The target was inorganic pyrophosphatase.

Target sequence: METLEFDVTVEIPKGERNKYEMDESTGRIRLNRTLFTATQYPADYGFIDGTLGDDDSPLDALVLVREPTFPGCLIYCRAIGMFCMWDEKGGDHKVMCVPAHDPRQAHLRDIEDLPRFDRLEIQHFFEVYKDLEPGKSVEGANWVGREQAEAEVRRSWERRREASATGPTAGPTP

Starting antibody Fv, with heavy and light chains each numbered sequentially: VH: QVQLVQSGAEVKKPGASVKVSCKAFGYPFGLFRIHWVRQAPGQGLEWVGWIRPYNGETNYAQKFQGRVTMTRDTSISTAYMELSRLRSDDTAVYYCARYLTKRNKFNIWGQGTMVTVSS VL: DIQMTQSPSSVSASVGDRVTIACRASESIGNKLNWYQQRPGKAPQLLIYAADNLKSGVPSRFSGSGSGTDFTLTINSLQPEDFATYYCQQDLTWPLTFGGGTKLEIK

Co-folded model of the target and the binder:
Amino acid sequence: METLEFDVTVEIPKGERNKYEMDESTGRIRLNRTLFTATQYPADYGFIDGTLGDDDSPLDALVLVREPTFPGCLIYCRAIGMFCMWDEKGGDHKVMCVPAHDPRQAHLRDIEDLPRFDRLEIQHFFEVYKDLEPGKSVEGANWVGREQAEAEVRRSWERRREASATGPTAGPTP
Amino acid sequence: QVQLVQSGAEVKKPGASVKVSCKAFGYPFGLFRIHWVRQAPGQGLEWVGWIRPYNGETNYAQKFQGRVTMTRDTSISTAYMELSRLRSDDTAVYYCARYLTKRNKFNIWGQGTMVTVSS
Amino acid sequence: DIQMTQSPSSVSASVGDRVTIACRASESIGNKLNWYQQRPGKAPQLLIYAADNLKSGVPSRFSGSGSGTDFTLTINSLQPEDFATYYCQQDLTWPLTFGGGTKLEIK
């Protein structure tokens, strides 16, 4: 089977404390604010281009890079797994990615290849960042492998395509 | 220019129905939910529900369940809210708003539609 | 449903004053709180999302704080355009619910 590969647009680089966000109205990266805690992003964080997730925003991604990139950087990636989160308003999943063709990371093919402590660090970051109670998530129950991550990416592309085709193809506002 | 333009004011008798329209301009209509929020004169804001335009999925506040129907016509980028069995306490300005999920907030509002229910 | 309580219901203040508005949720909502400004006869406009994140274009004299159940909106050095009604809104779960509003009036 062909490995699924896709672009991730980075919003917040690994180790960064500045909260950058894509401003879809301008197509530019905007600084929201600096985080007031010592908490730092454990990987480059952004979204998978051309997707629409369960929460009506692009599907979130973490890219495991050795060196942080920069806000707005495109990284050509493949998935190795996904961290699943839910709230009453829908899913808030994070696809775990690596650069598609980096030989230093060729050994990372599925979520079991990511060391357990690395998974726990990522899980802890999101539990603290989202104000989740420690221990609410069953360890390992929030993680799914490459096959399920790739299925979610494909569903999210199809959802975006369907939603973008809905309505008239009229030009600018009347 | 991204905007939502609503239909004009309505005056209705108790027991009637009203259907308010909300036409979207300047963005892909299917990508964002349209929410409806009302405000009685001199009162605060009350969430009515939402519609997801590309598939028609809806979610209504329990207070309005059974009386509200939200629909859309994707060919003209227009959402609708119909409220039936009107009572005098349904008198309010009805707003449609685009919900920006990534930032978890209402970022574009229609101008509002006054619905007056009187005998 | 999560009930949102604002206080005070109204405030009289002068240009240049500092004003704080409180919002309390009936149960913990983490940081899922938004603030809106509504001028008379106009639709509400977003000021702050996720408790303390200022929407692009909103003046820095506005700030938000709090988490869990207790939140505040602060306006430093009031300007004439700030006299309006302010609403908090929880964004954790359906139905979305709003505070009763705080009307800020010229003294």

Every structure and every verdict on binding here came from computation, not experiment.

The first round changed heavy R to F at position 33, Y to F at 99 and T to I at 101, along with light Y to Q at 49. Heavy R33 had formed a salt bridge with target D56, and light Y49 a hydrogen bond with target E21; the other two had no steady contact. The calculation strongly disfavored the variant and could not place it reliably. Losing those polar contacts may have mattered, but no single change could be blamed. The starting design remained the template.

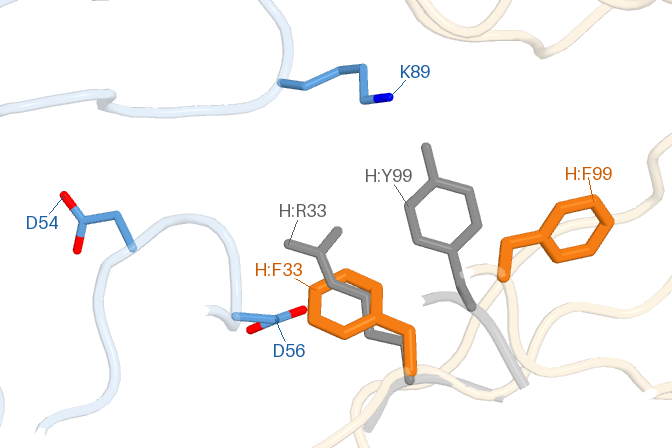
Heavy R to F at 33 and Y to F at 99 are overlaid on the template's pose, with old side chains gray, new ones orange and target D54, D56 and K89 blue. Each close-up shows one of several predicted models, with close polar atoms joined by dashes; the text goes by what most predictions agree on, which may be fewer bonds.

Round two changed heavy K to M at position 102, in CDR-H3, where the lysine had rested against target S57. This was strongly disfavored, and no dependable pose emerged. Methionine is similar in length but uncharged, so the lysine's amino group probably suited the acidic stretch around target S57.

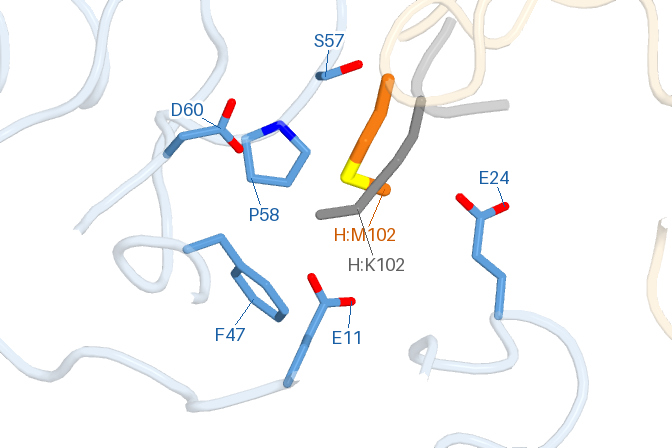
Heavy K to M at 102 is shown with target E11, E24, F47, S57, P58 and D60.

Round three combined heavy R to S at position 52 and Y to D at 99 with light T to S at 93 and W to P at 94. Heavy R52 had paired with target D56 and hydrogen-bonded to the backbone of target D54, while heavy Y99 had no steady partner. Light T93 and W94 had touched target E88 and K89, respectively. The set was heavily disfavored, and its placement was uncertain. Disturbing two contact patches together was a plausible cause.

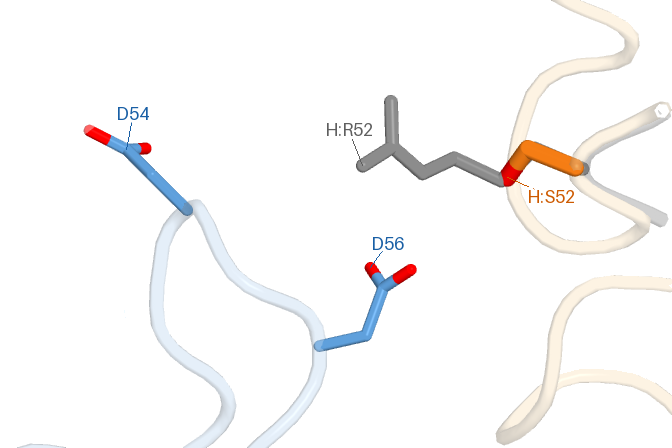
Heavy R to S at 52 is overlaid on the template's pose beside target D54 and D56.

In round four, heavy G became F at position 30, where the glycine had grazed target A163 and T166. The calculation disfavored this by a wide margin and gave no trustworthy pose. There may have been too little room for a ring beside the target helix.

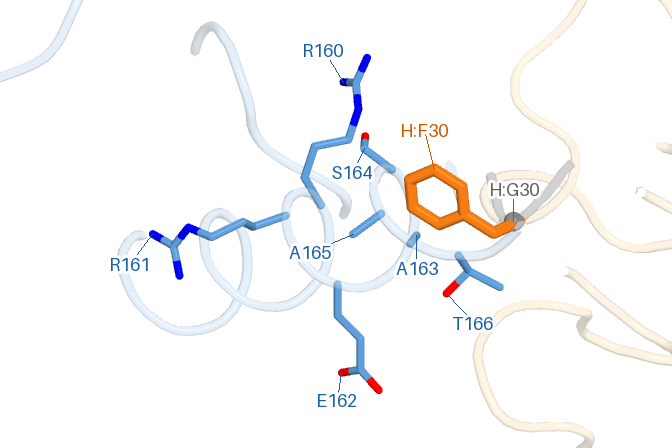
Heavy G to F at 30 is overlaid on the template's pose alongside target R160 through T166.

Round five changed heavy L to D at position 31 and P to F at 53, plus light K to Q at 32 and N to Y at 53. Heavy L31 had lain against target R160 and A163, heavy P53 had brushed target T166, and light N53 had touched target N32. Light K32 had no stable contact. The combination was strongly disfavored. Without a reliable structure, the cause could not be traced to any one change.

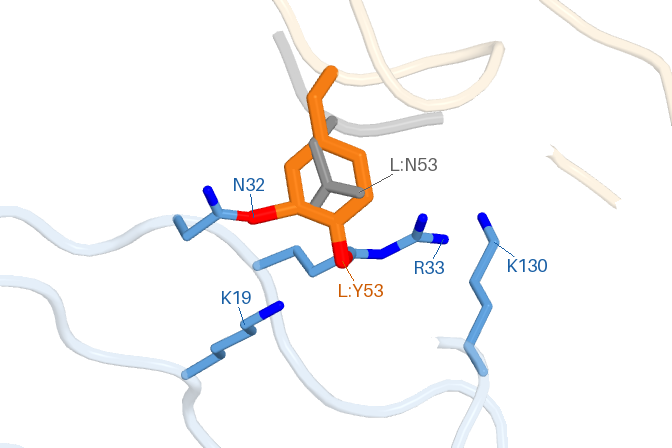
Light N to Y at 53 appears with target K19, N32, R33 and K130.

Round six changed only heavy R to I at position 33, the CDR-H1 partner of target D56. The variant was strongly disfavored and had no convincing pose. Isoleucine cannot pair with a carboxylate, so this isolated change suggested that the salt bridge was important.

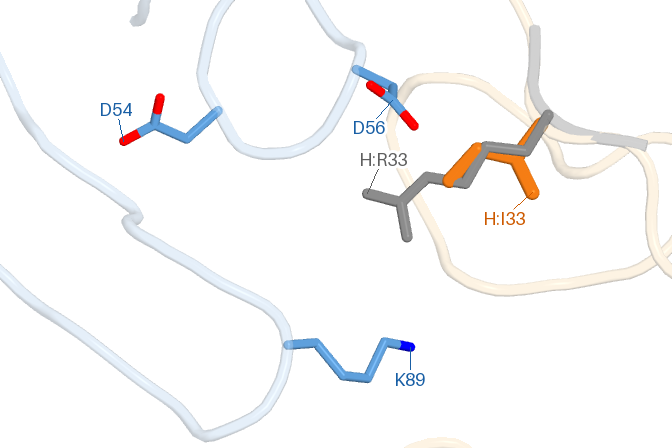
Heavy R to I at 33 is overlaid on the template's pose near target D54, D56 and K89.

Round seven changed heavy F to R at position 106 and light L to Y at 92. The phenylalanine had lacked a steady contact, and the leucine had only skimmed target K89. The calculation favored the pair, which became the template. The pose shifted: light Y92 hydrogen-bonded to target E88 and packed against target E88 and P134, while light T93 let go of that glutamate. Heavy R106 just reached target S25, and heavy Y27 gained a backbone hydrogen bond with target A170. Tyrosine's ring and hydroxyl plausibly suited this polar surface, although neither change was tested alone.

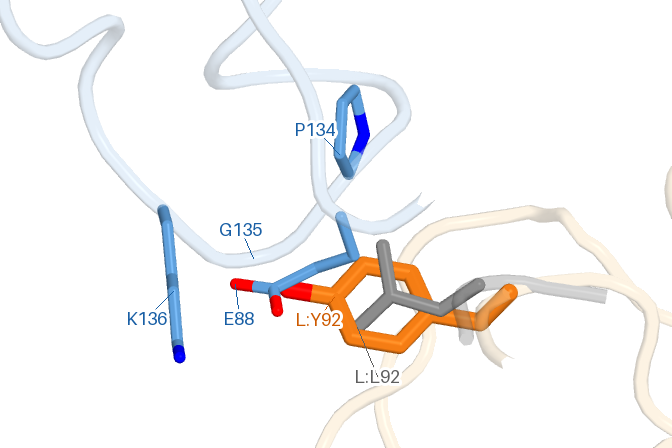
Light L to Y at 92 is shown with target E88, P134, G135 and K136.

Round eight changed heavy F to D at position 32 and K to F at 102, with light I to R at 29 and G to R at 30. Heavy K102 now had salt bridges to target D55, D60 and D92. Heavy F32 had grazed target E24 and D56, light G30 had skirted target E133 to G135, and light I29 had no steady contact. The result was strongly disfavored, with its pose unresolved. An uncharged ring among aspartates was one likely liability.

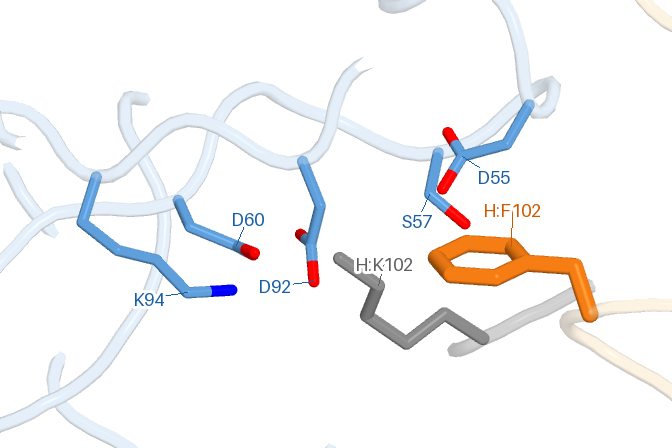
Heavy K to F at 102 is overlaid on the template's pose among target D55, S57, D60, D92 and K94.

Round nine changed light D to P at position 91, which had held target K89 through a salt bridge and a backbone hydrogen bond. The calculation disfavored it, though less severely than the earlier setbacks. Proline made no steady contact, and in the shifted pose heavy K102 lost its bridges to target D60 and D92. A new bridge from heavy R106 to target E24 apparently did not compensate. The aspartate probably helped set the antibody's orientation.

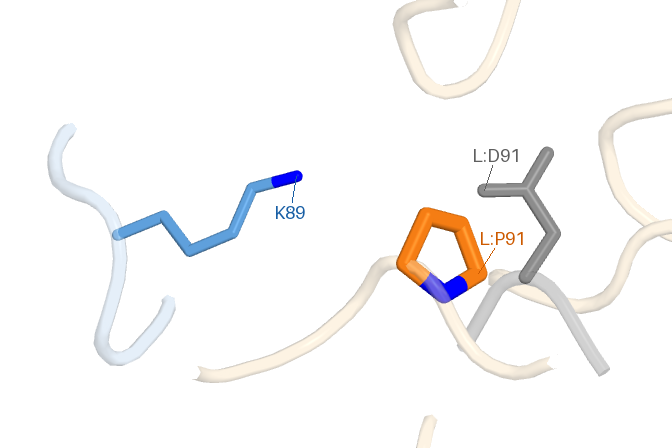
Light D to P at 91 is shown beside target K89.

Round ten changed heavy R to H at position 33 and R to Y at 103, and light G to V at 30 and D to W at 52. Heavy R33 had paired with target D56, while heavy R103 had bridged target E11 and D60 and leaned on target F47. Light G30 had skirted target E133 to G135, and light D52 had paired with target R33. This set was heavily disfavored and could not be positioned with confidence, perhaps because so much charge pairing disappeared at once.

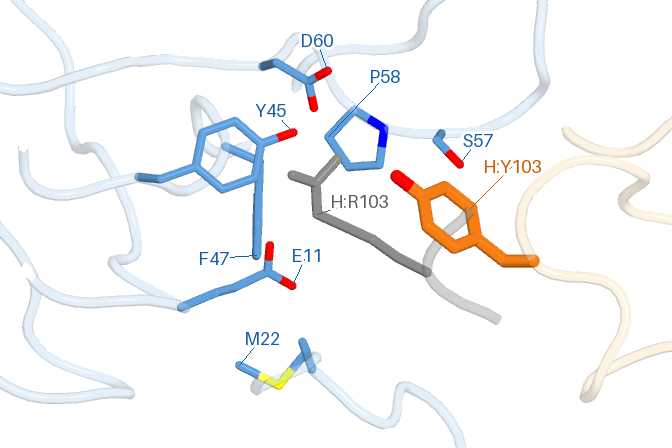
Heavy R to Y at 103 is overlaid on the template's pose with target E11, M22, Y45, F47, S57, P58 and D60.

Round eleven brought heavy G to E at position 30, Y to M at 54 and R to F at 103, plus light D to K at 91. Heavy G30 had grazed the target helix, where heavy Y54 packed along target R159, E162, A163 and T166. Heavy R103 had bridged target E11 and D60, and light D91 had held target K89. The calculation strongly disfavored the variant and left its pose in doubt. Lost salt bridges and a lysine facing another lysine could both have contributed.

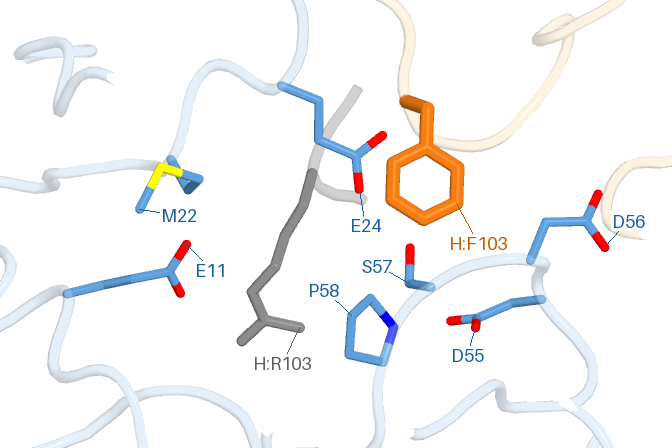
Heavy R to F at 103 is overlaid on the template's pose with target E11, M22, E24 and D55 through P58.

Round twelve changed heavy P to T at position 28, a CDR-H1 site without a steady contact. This was favored and carried into the template. The threonine packed against target S164, and heavy R103 gained packing and a backbone hydrogen bond with target E24. Some hydrogen bonds vanished, including that between heavy Y27 and target A170. Replacing the rigid proline may have let the loop settle against the helix.

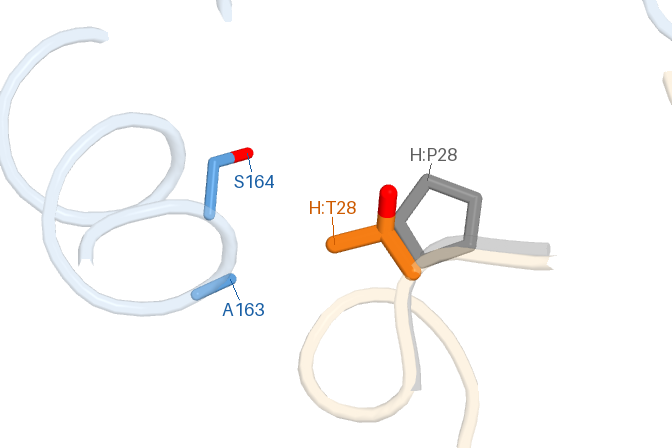
Heavy P to T at 28 appears with target A163 and S164.

Round thirteen changed heavy K to R at position 102 and light S to R at 56. The lysine had bridged target D55 and D60, and the serine had lightly touched target R30. The pair was strongly disfavored by the calculation. Heavy R102 paired with target D87 instead, and neighboring heavy R103 lost contacts with target E11 and E24. Light R56 bridged target D23 but sat close to the like-charged target R30. Either that repulsion or a poor fit of the bulkier arginine in CDR-H3 could have been responsible.

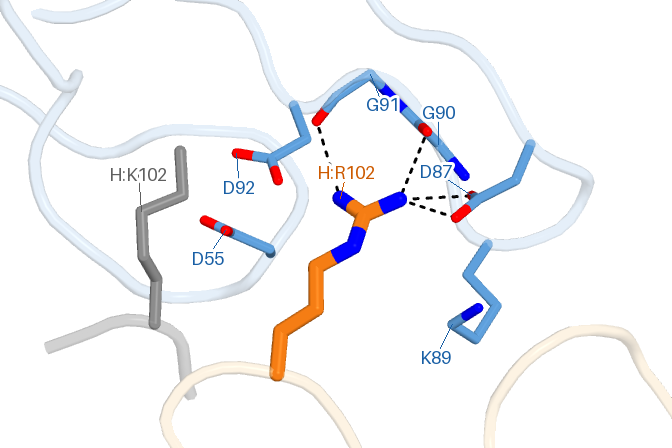
Heavy K to R at 102 is shown with the template overlaid on the new pose, near target D55, D87 and K89 through D92.

Round fourteen changed heavy R to Y at position 33, Y to E at 54 and K to N at 102, with light K to Y at 32. Heavy R33 had engaged target D56, heavy Y54 the helix around target E162, and heavy K102 target D55 and D60. Light K32 had no steady partner. The calculation disfavored this greatly, offering no reliable pose. Removing positive charge while adding an acid probably suited the acidic surface poorly.

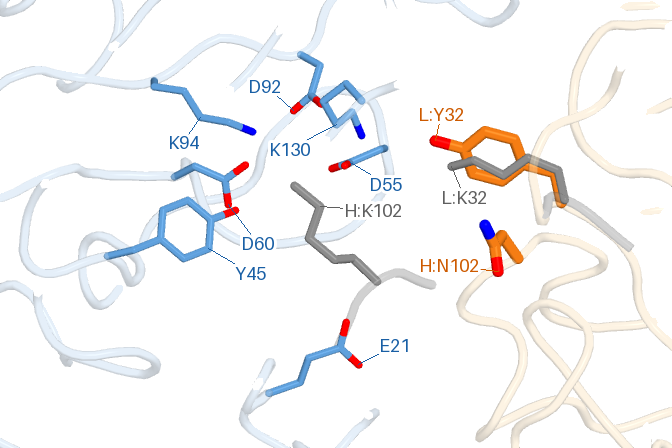
Heavy K to N at 102 and light K to Y at 32 are overlaid on the template's pose with target E21, Y45, D55, D60, D92, K94 and K130.

Round fifteen changed heavy L to D at position 31, F to H at 32 and Y to F at 99, plus light K to Q at 55. Heavy L31 had packed against target R160 and A163, and heavy F32 had brushed target D56; the others had no steady contact. The calculation favored the set, and it became the template. Heavy D31 formed a salt bridge with target R160, while the other new residues found no lasting partner. Nearby, the backbone of heavy G30 gained a hydrogen bond to target T166. The charge pair was a plausible contributor, but was never isolated. The same aspartate had appeared in disfavored round five, a reminder that a group's outcome need not apply to each member.

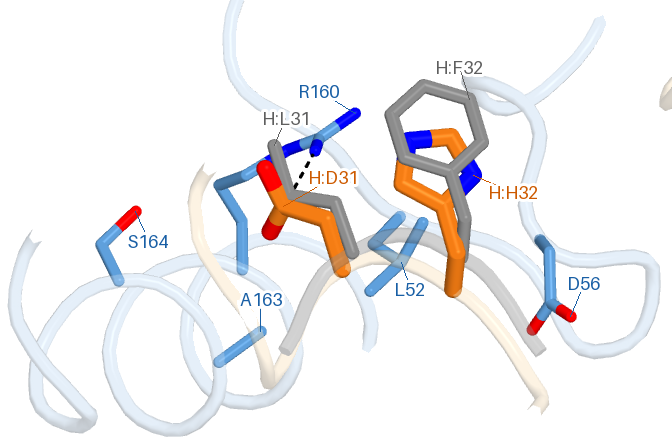
Heavy L to D at 31 and F to H at 32 are shown with target L52, D56, R160, A163 and S164.

Round sixteen changed heavy T to I at position 101 and R to K at 103. The threonine had rested on target D56. The arginine had bridged target E11 and D60, hydrogen-bonded to target E24, S57 and P58, and packed against target M22 and F47. The variant was strongly disfavored. In a shifted pose, heavy I101 had no steady contact, and heavy K103 kept only the bridge to target D60. Lysine probably could not reproduce the network of arginine's broad, flat end, although the isoleucine may also have hurt.

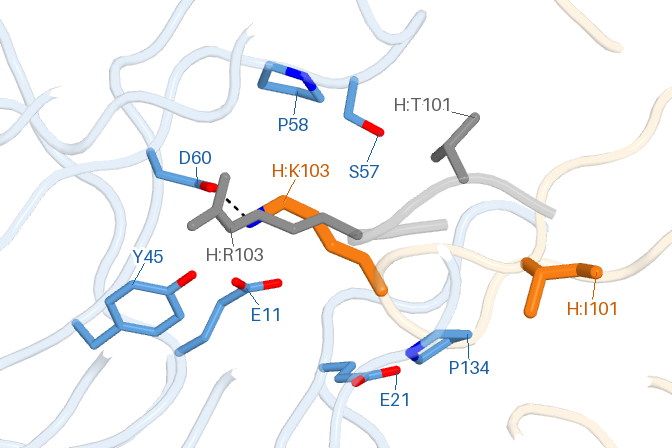
Heavy R to K at 103 and T to I at 101 are shown with the template overlaid on the new pose, near target E11, E21, Y45, S57, P58, D60 and P134.

The best design overall came from round fifteen and was strongly favored over the start, with a confidently predicted interface. It carried heavy T28, D31, H32, F99 and R106, and light Q55 and Y92.

Final sequence: VH: QVQLVQSGAEVKKPGASVKVSCKAFGYTFGDHRIHWVRQAPGQGLEWVGWIRPYNGETNYAQKFQGRVTMTRDTSISTAYMELSRLRSDDTAVYYCARFLTKRNKRNIWGQGTMVTVSS VL: DIQMTQSPSSVSASVGDRVTIACRASESIGNKLNWYQQRPGKAPQLLIYAADNLQSGVPSRFSGSGSGTDFTLTINSLQPEDFATYYCQQDYTWPLTFGGGTKLEIK

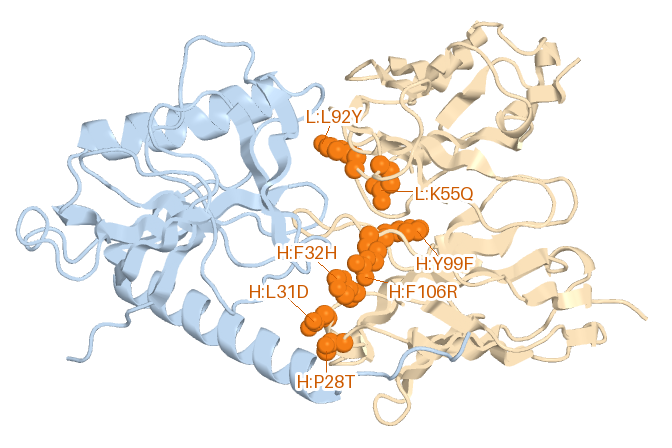
The whole final complex is shown with the target pale blue, the binder pale orange and side chains that differ from the start as orange spheres.

Against this target, the predictions favored a positively charged center: arginines at heavy 33 and 52 for target D56, lysine at heavy 102 for target D55, D60 and D92, and arginine at heavy 103 for target E11 and D60. Around it, they favored aspartates facing basic residues, with light 91 at target K89, light 52 at target R33 and heavy 31 at target R160. Aromatic side chains supplied packing, through heavy Y54 on the helix and light Y92 and W94 by target E88 and K89. Along the helix, threonine was preferred to proline at heavy 28.

The clearest things to avoid, judging from single changes, were hydrophobic replacements at heavy 33 or 102, a bulky ring at heavy 30 and proline at light 91. Even variants that swapped lysine and arginine at heavy 102 or 103 were disfavored, albeit alongside other changes, suggesting that predicted binding depended on side-chain shape as well as charge.